The target was nucleoside 2-deoxyribosyltransferase from Actinomycetes.

Target sequence: MVTLTICGSARHRAAIHQTGRLLGDAGFVVLTPPLHRIDELTAGQPAEAKELAWKGATFAHLNRIVKADVVFIVNPDGYLGSSTTLELGYAVALGKLVGAMMPDANELARGVLFDLVLHCKEVDLAVAELTNRLSPMAGKWPRT

Starting minibinder sequence: SKILQAQLKQAIEHFWALAVRASREGATPESAAAIEAALDRIKDLVRRIEDAGGISNEYRSNMHDDVDILGGVLVHFQREAQ

In silico complex, binder last:
């Protein structure tokens, strides 16, 4: 069973959520960033709790990258942002397979780190292509 | 069970009380240990709620997301307390 974590800029929050649903439906174990929980988890608490929850969610997401076989970047417009760039560097350092919807629009140094570039701007098409690429090769992926 | 769910909510509120205090006063090994114990209680309640059954897939997912976030908060305070 292939485990994925999804990374992407908050500007693509809807696409990230849709990607997670569709990959889960396709039979992958999907570890998404738990950012949608922060407001409810800290409801009624002092302002410090929300700041702490953002720090906690960051550590949680980094740990989900540790657990994943594949890191998939939702970048339909080629944009990553600073947080996603840090997560990319972490994934590369851990030897994870890095896939992306599109090439990087802004910086060659980031784009060359993508192992798979799908060239799909639409989530449905990207998920279908990723599923096709990953399913027949599950036993051939690097173990490190 | 609604009783366990209410206990979970109370346990999370207690976690935040400890974490907010540590944020304001500075973390110590003692406050980090108290926060860790509060998280262990939360994890136990989550396990018991799952074992009891009768929860939606969404509620189950939310509990695990919340535990992961609170775990990250604990890591923050453990590092600060060094």
């Amino acid at each position: 069973m292939v485990t994925l974590t999804i990374c992407g800029s908050a500007r693509h929050r809807a696409a990230i959520h849709q990607t997670g649903r569709l990959l889960g439906d396709a039979g992958f174990v999907v570890l998404t960033p738990p950012l949608h929980r922060i407001d409810e988890l800290t409801a009624g608490q002092p302002a410090e709790a929300k700041e702490l929850a953002w720090k906690g969610a960051t550590f949680a997401h980094l740990n989900r990258i540790v657990k994943a076989d594949v890191v998939f970047i939702v970048n339909p417009d080629g944009y990553l942002g600073s947080s996603t760039t840090l997560e990319l560097g972490y994934a590369v350092a851990l030897g994870k397979l890095v896939g992306a919807m599109m090439p990087d629009a802004n910086e060659l140094a980031r784009g060359v780190l993508f192992d798979l570039v799908l060239h799909c701007k639409e989530v449905d098409l990207a998920v279908a292509e990723l599923t096709n690429r990953l399913s027949p090769m599950a036993g051939k992926w690097p173990r490190t | 069970s609604k009783i366990l769910q209410a206990q979970l909510k109370q346990a999370i509120e207690h976690f935040w009380a400890l974490a907010v205090r540590a944020s304001r006063e500075g973390a110590t090994p003692e406050s980090a240990a108290a926060i860790e114990a509060a998280l262990d209680r939360i994890k136990d309640l989550v396990r018991r709620i799952e074992d009891a059954g009768g929860i939606s897939n969404e509620y189950r997912s939310n509990m695990h997301d919340d535990v992961d976030i609170l775990g990250g908060v604990l890591v923050h305070f453990q590092r600060e307390a060094q």

All structures and changes in binding described here were computed, not measured in the laboratory.

The first design made the change G72F in helix 3 of the binder and scored above the starting sequence. Glycine, having no side chain, had only grazed target G56 and F59. The phenylalanine ring lay against both and reached target A60 and N63, probably filling space left open by the small side chains on this target helix. Elsewhere, binder H76 gained a hydrogen bond to target K55, while binder D65 lost one to target H36, and binder V75 and R79 lost contact with target F59. This design became the running best.

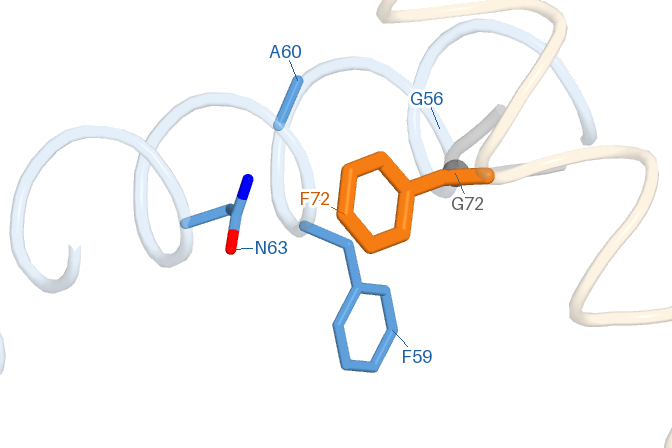
G72F beside target G56, F59, A60 and N63, with the old side chain in gray, the new one in orange and target residues in blue. Only one of the repeated predictions is pictured each time, with dashes for its possible hydrogen bonds; only those that persist from model to model count as bonds in the text.

With F72 in place, D68V in helix 3 scored far below the running best. The aspartate had formed a salt bridge with target R64. Valine touched target A60 instead, and the hydrogen bond from binder H76 to target K55 also disappeared. A small nonpolar contact was apparently a poor exchange for the charge pair, and D68 was retained.

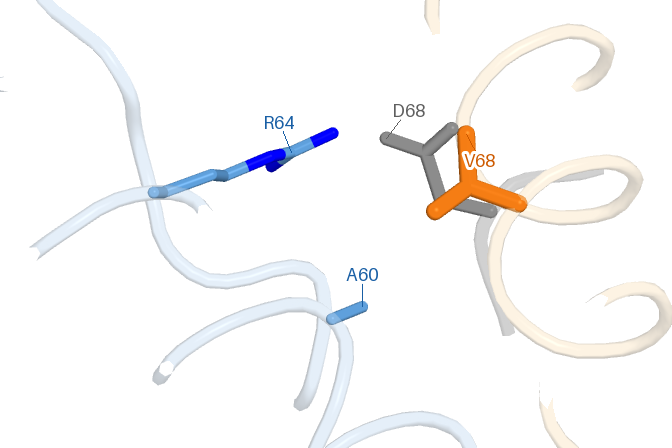
D68V with target A60 and R64.

A6R, in helix 1, scored about level with the running best. Neither alanine nor arginine made steady contact with the target, so the added length and charge had no evident partner. The change was not kept.

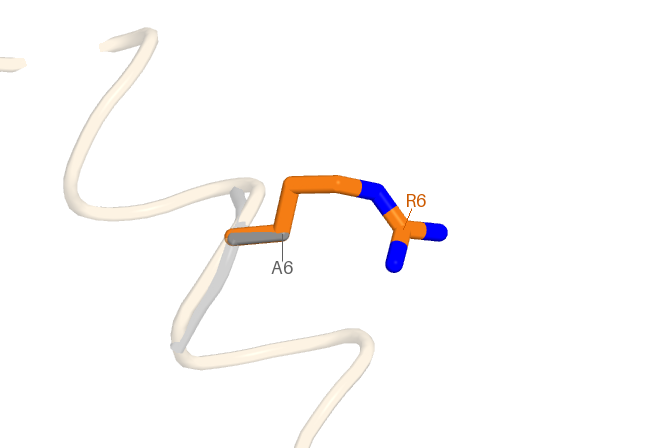
A6R, with no target residue near enough to be drawn.

Further along helix 1, S23N was expected to leave affinity essentially unchanged. Serine had only brushed target E48 and L52. The larger asparagine settled against L52, but neighboring binder R24 lost its packing against target E48. The gain and loss may have canceled, and serine stayed.

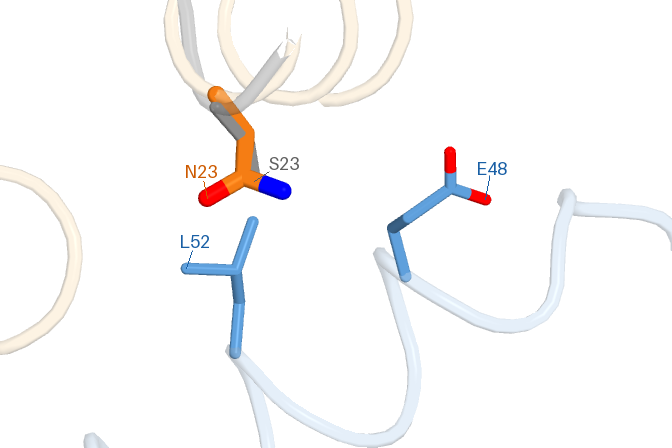
S23N with target E48 and L52.

D65T, in helix 3, was expected to enhance affinity. Aspartate had rested against target P34 and R37 and formed a salt bridge with target R64. Threonine kept the first two contacts and replaced the salt bridge with packing and a hydrogen bond to R64. Its methyl and hydroxyl groups may suit a site that is partly nonpolar and partly polar, especially since binder D68 already supplied a countercharge for the arginine. The running best now carried G72F and D65T.

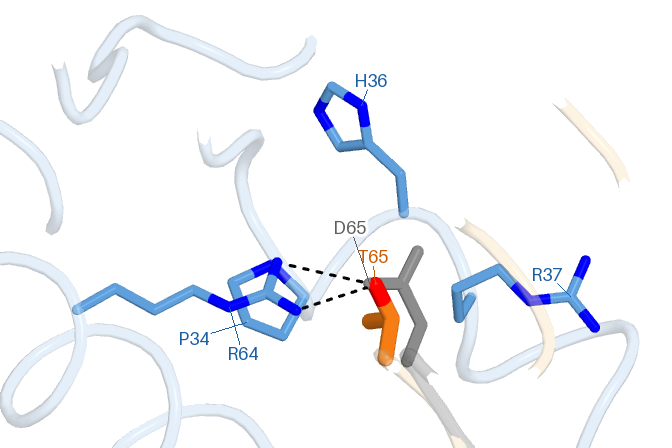
D65T with target P34, H36, R37 and R64.

The design with H76Y, in helix 3, scored neither above nor below the new running best. Histidine had both lain against target K55 and hydrogen-bonded to it. Tyrosine lost that bond but extended its packing to target L52, apparently an even trade. Histidine was retained.

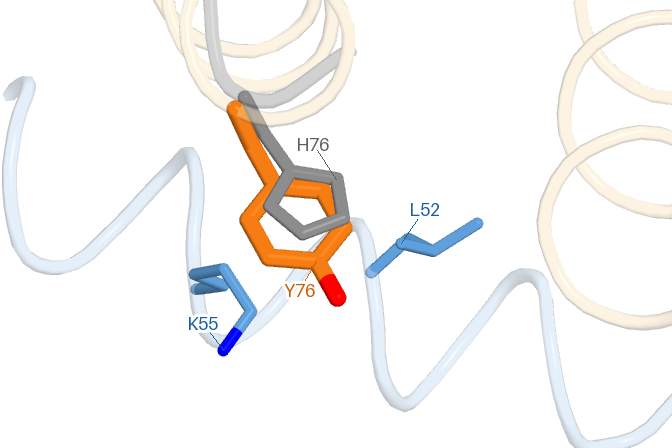
H76Y with target L52 and K55.

I69D, also in helix 3, was expected to reduce affinity. Isoleucine had nestled among target P34, L41, A53, G56 and A57, a largely nonpolar patch. Aspartate kept only the A57 contact, although it formed a salt bridge with target R64. Binder T65 lost its hydrogen bond to R64 and its contact with target R37, and binder R24 no longer packed against target E48. The new charge pair probably could not repay the lost packing and the cost of stripping water from a carboxylate. The change was rejected.

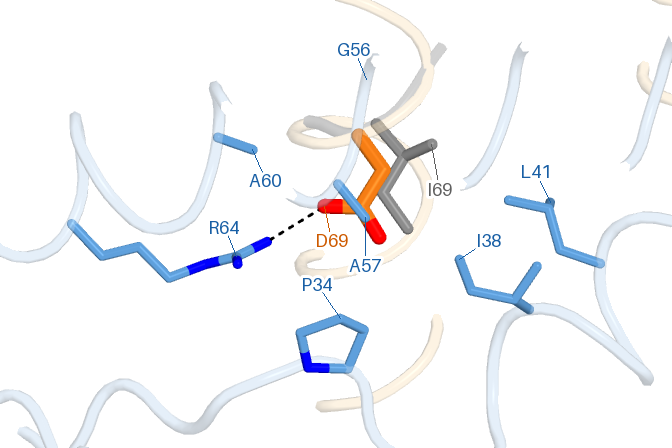
I69D with target P34, I38, L41, G56, A57, A60 and R64.

N62D, earlier in the same helix, scored much like the running best. Asparagine had simply rested against target R37, whereas aspartate added a salt bridge to it and a hydrogen bond to target H36. The contacts did not explain why these additions brought no benefit, though polar groups often gain little by exchanging water for a protein partner. N62 stayed.

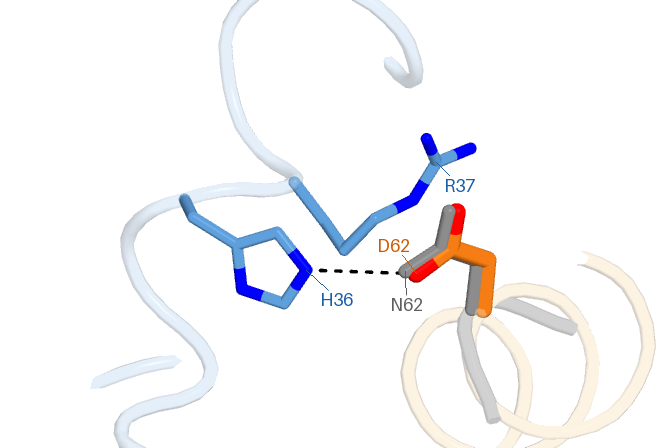
N62D with target H36 and R37.

In helix 1, W16H was expected to have little effect on affinity. Tryptophan had spread across target L41, T42, Q45, A49, L52 and A53 and hydrogen-bonded to the backbone of L41. The smaller histidine kept that bond but packed only against Q45 and A49. Both rings offer an NH donor, so the bond may have mattered more than the breadth of contact. Tryptophan was carried forward.

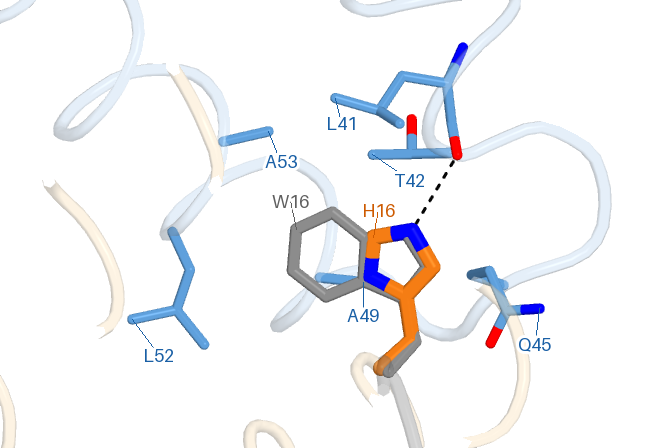
W16H with target L41, T42, Q45, A49, L52 and A53.

One helical turn away, A19F scored far below the running best. Alanine had scarcely reached target L52, while phenylalanine pressed against both L52 and A49. Binder W16, however, lost contact with target L41 and L52, and binder V20 with target E48. New hydrogen bonds appeared from binder N57 to the backbone of target V30, and from binder S61 to target T32, including its backbone. Such distant effects suggested that the bulky ring had shifted the binder on the target. The change was discarded.

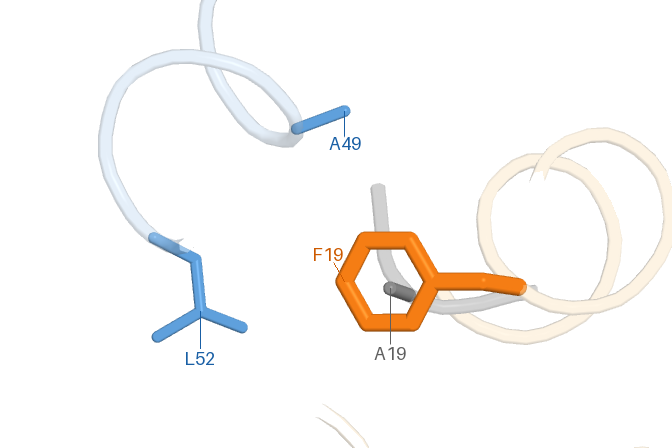
A19F with target A49 and L52.

N62P made no appreciable difference to predicted affinity. Proline lay against target R37 just as asparagine had. It often disrupts helices, but may have been tolerated here because the position comes early in helix 3. It was not adopted.

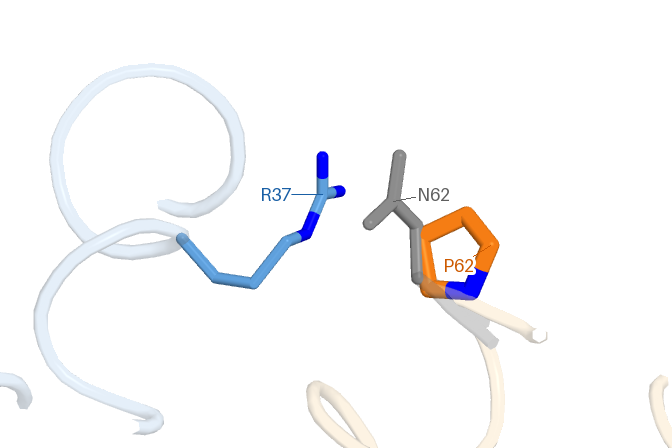
N62P with target R37.

The design carrying D66N, in helix 3, also scored on a par with the running best. The salt bridge to target R37 became a hydrogen bond, and contact with target L41 persisted. A neutral polar partner thus seemed sufficient for this arginine, although aspartate was kept.

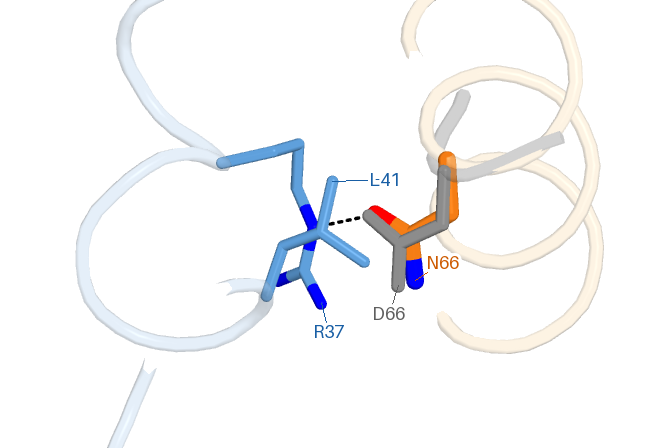
D66N with target R37 and L41.

For L70M, one turn further along, expected affinity stayed about the same. Leucine and methionine both leaned on target L41, which suggested that either nonpolar side chain could cover it. Leucine remained.

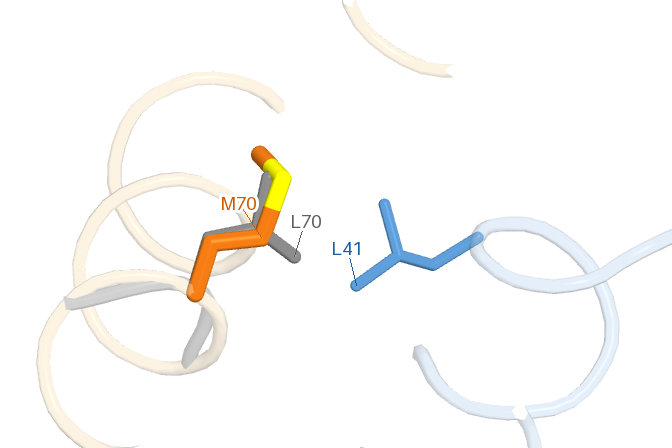
L70M with target L41.

E13N, in helix 1, scored close to the running best. Glutamate had made only glancing contact with target Q45, and asparagine formed a hydrogen bond to it. A bond at the rim of an interface competes with water, which may explain the lack of gain. The change was not kept.

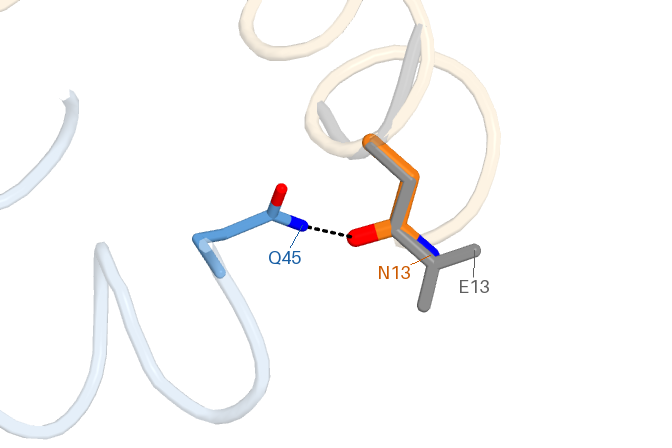
E13N with target Q45.

Back in helix 3, H76F left predicted affinity about where it was. Like tyrosine, phenylalanine gave up the hydrogen bond to target K55 and packed against both K55 and L52. The shared behavior suggested that a ring alongside the lysine served with or without a polar group. H76 stayed.

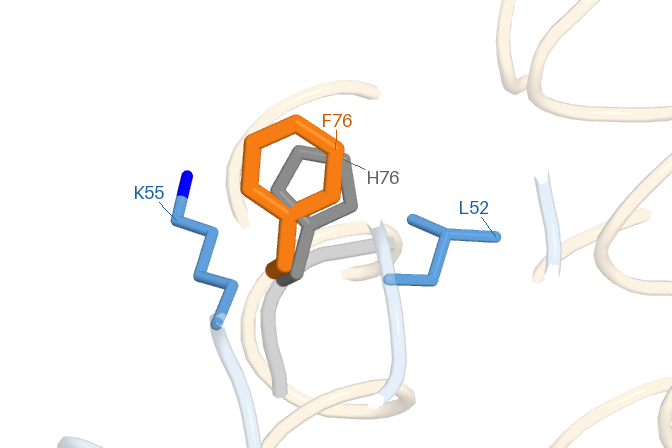
H76F with target L52 and K55.

A19T, in helix 1, scored roughly even with the running best. Threonine, like alanine, hardly met target L52. Binder W16 lost contact with L52 and binder R24 lost its packing against target E48, without evident cost. The position seemed to have room for a modest side chain, though not for the phenyl ring tried earlier. Alanine was retained.

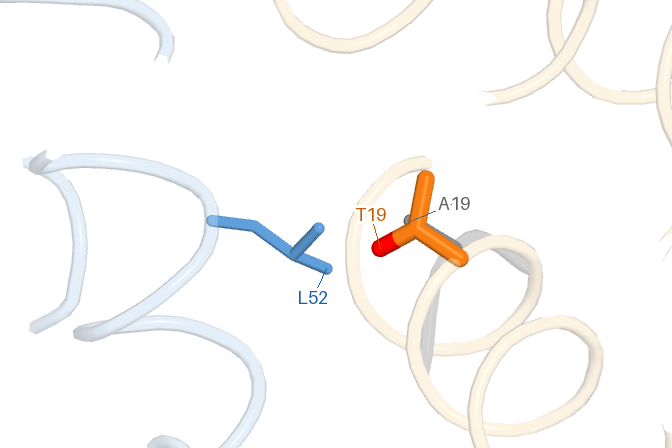
A19T with target L52.

E13T was expected neither to enhance nor to reduce affinity. Threonine skimmed target Q45 as lightly as glutamate had, so little changed at the interface, and the running best stood.

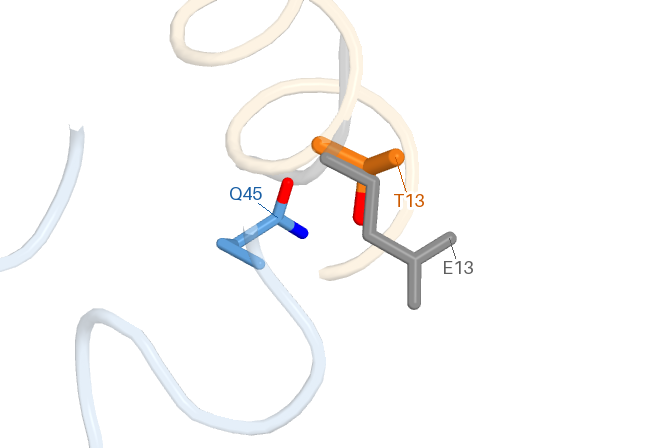
E13T with target Q45.

At the same position, E13Q scored about the same as the running best. Glutamine preserved the length of glutamate and its faint contact with target Q45 while removing the charge. That charge appeared unimportant, and the change was not adopted.

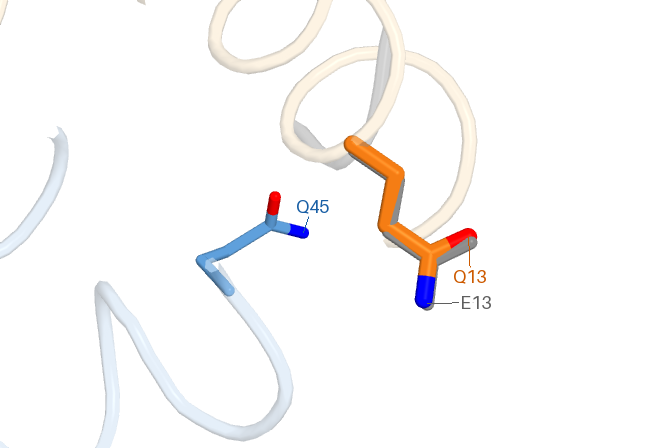
E13Q with target Q45.

F72G restored the original glycine in helix 3 and scored far below the running best. The packing against target G56, F59, A60 and N63 shrank to a light touch on G56 and F59. Binder V75 and R79 regained contact with target F59, but binder T65 lost its packing against target R64, and binder H76 its hydrogen bond to target K55. The ring therefore seemed both to fill its own site and to steady nearby contacts. F72 was kept.

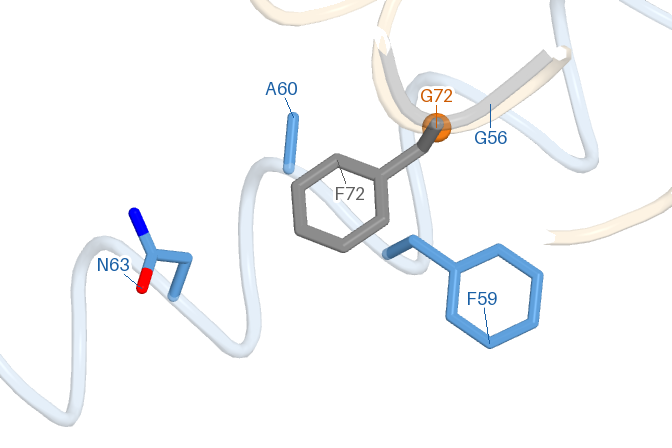
F72G with target G56, F59, A60 and N63.

The best design overall combined G72F and D65T. It scored far above the starting design, and its interface was predicted with confidence.

Final sequence: SKILQAQLKQAIEHFWALAVRASREGATPESAAAIEAALDRIKDLVRRIEDAGGISNEYRSNMHTDVDILGFVLVHFQREAQ

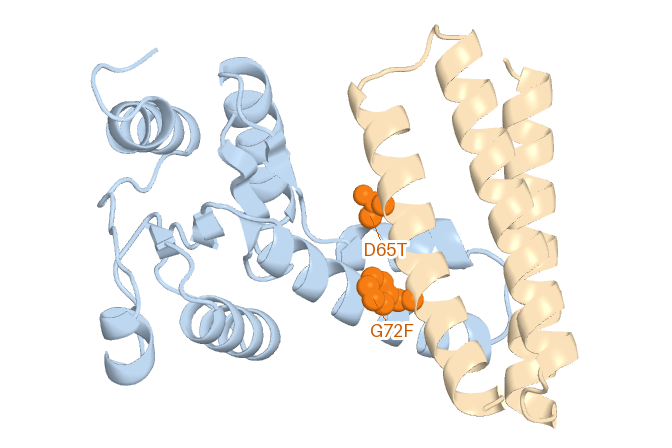
The final complex, with the target in pale blue, the binder in pale orange and the side chains that differ from the start as orange spheres.

Taken together, the predictions favored a binder whose helix 3 covered the target's nonpolar surface and supplied partners for target R64. They favored an aromatic ring at binder position 72 against target G56, F59, A60 and N63, and a hydrophobic side chain at 69 in the patch around target P34, L41 and A53. Beside R64, they favored an acid at binder position 68 and threonine over aspartate at 65.

The surrounding contacts were more forgiving. Binder position 16 accepted either of the rings that hydrogen-bonded to the backbone of target L41, and 76 accepted each aromatic ring tried beside target K55. Position 70 took leucine or methionine, and 66 took aspartate or asparagine. Added polar bonds at 13 and 62 brought no predicted gain. The features to avoid, by these predictions, were glycine at 72, a carboxylate at 69, a nonpolar replacement for the acid at 68 and a bulky ring at 19.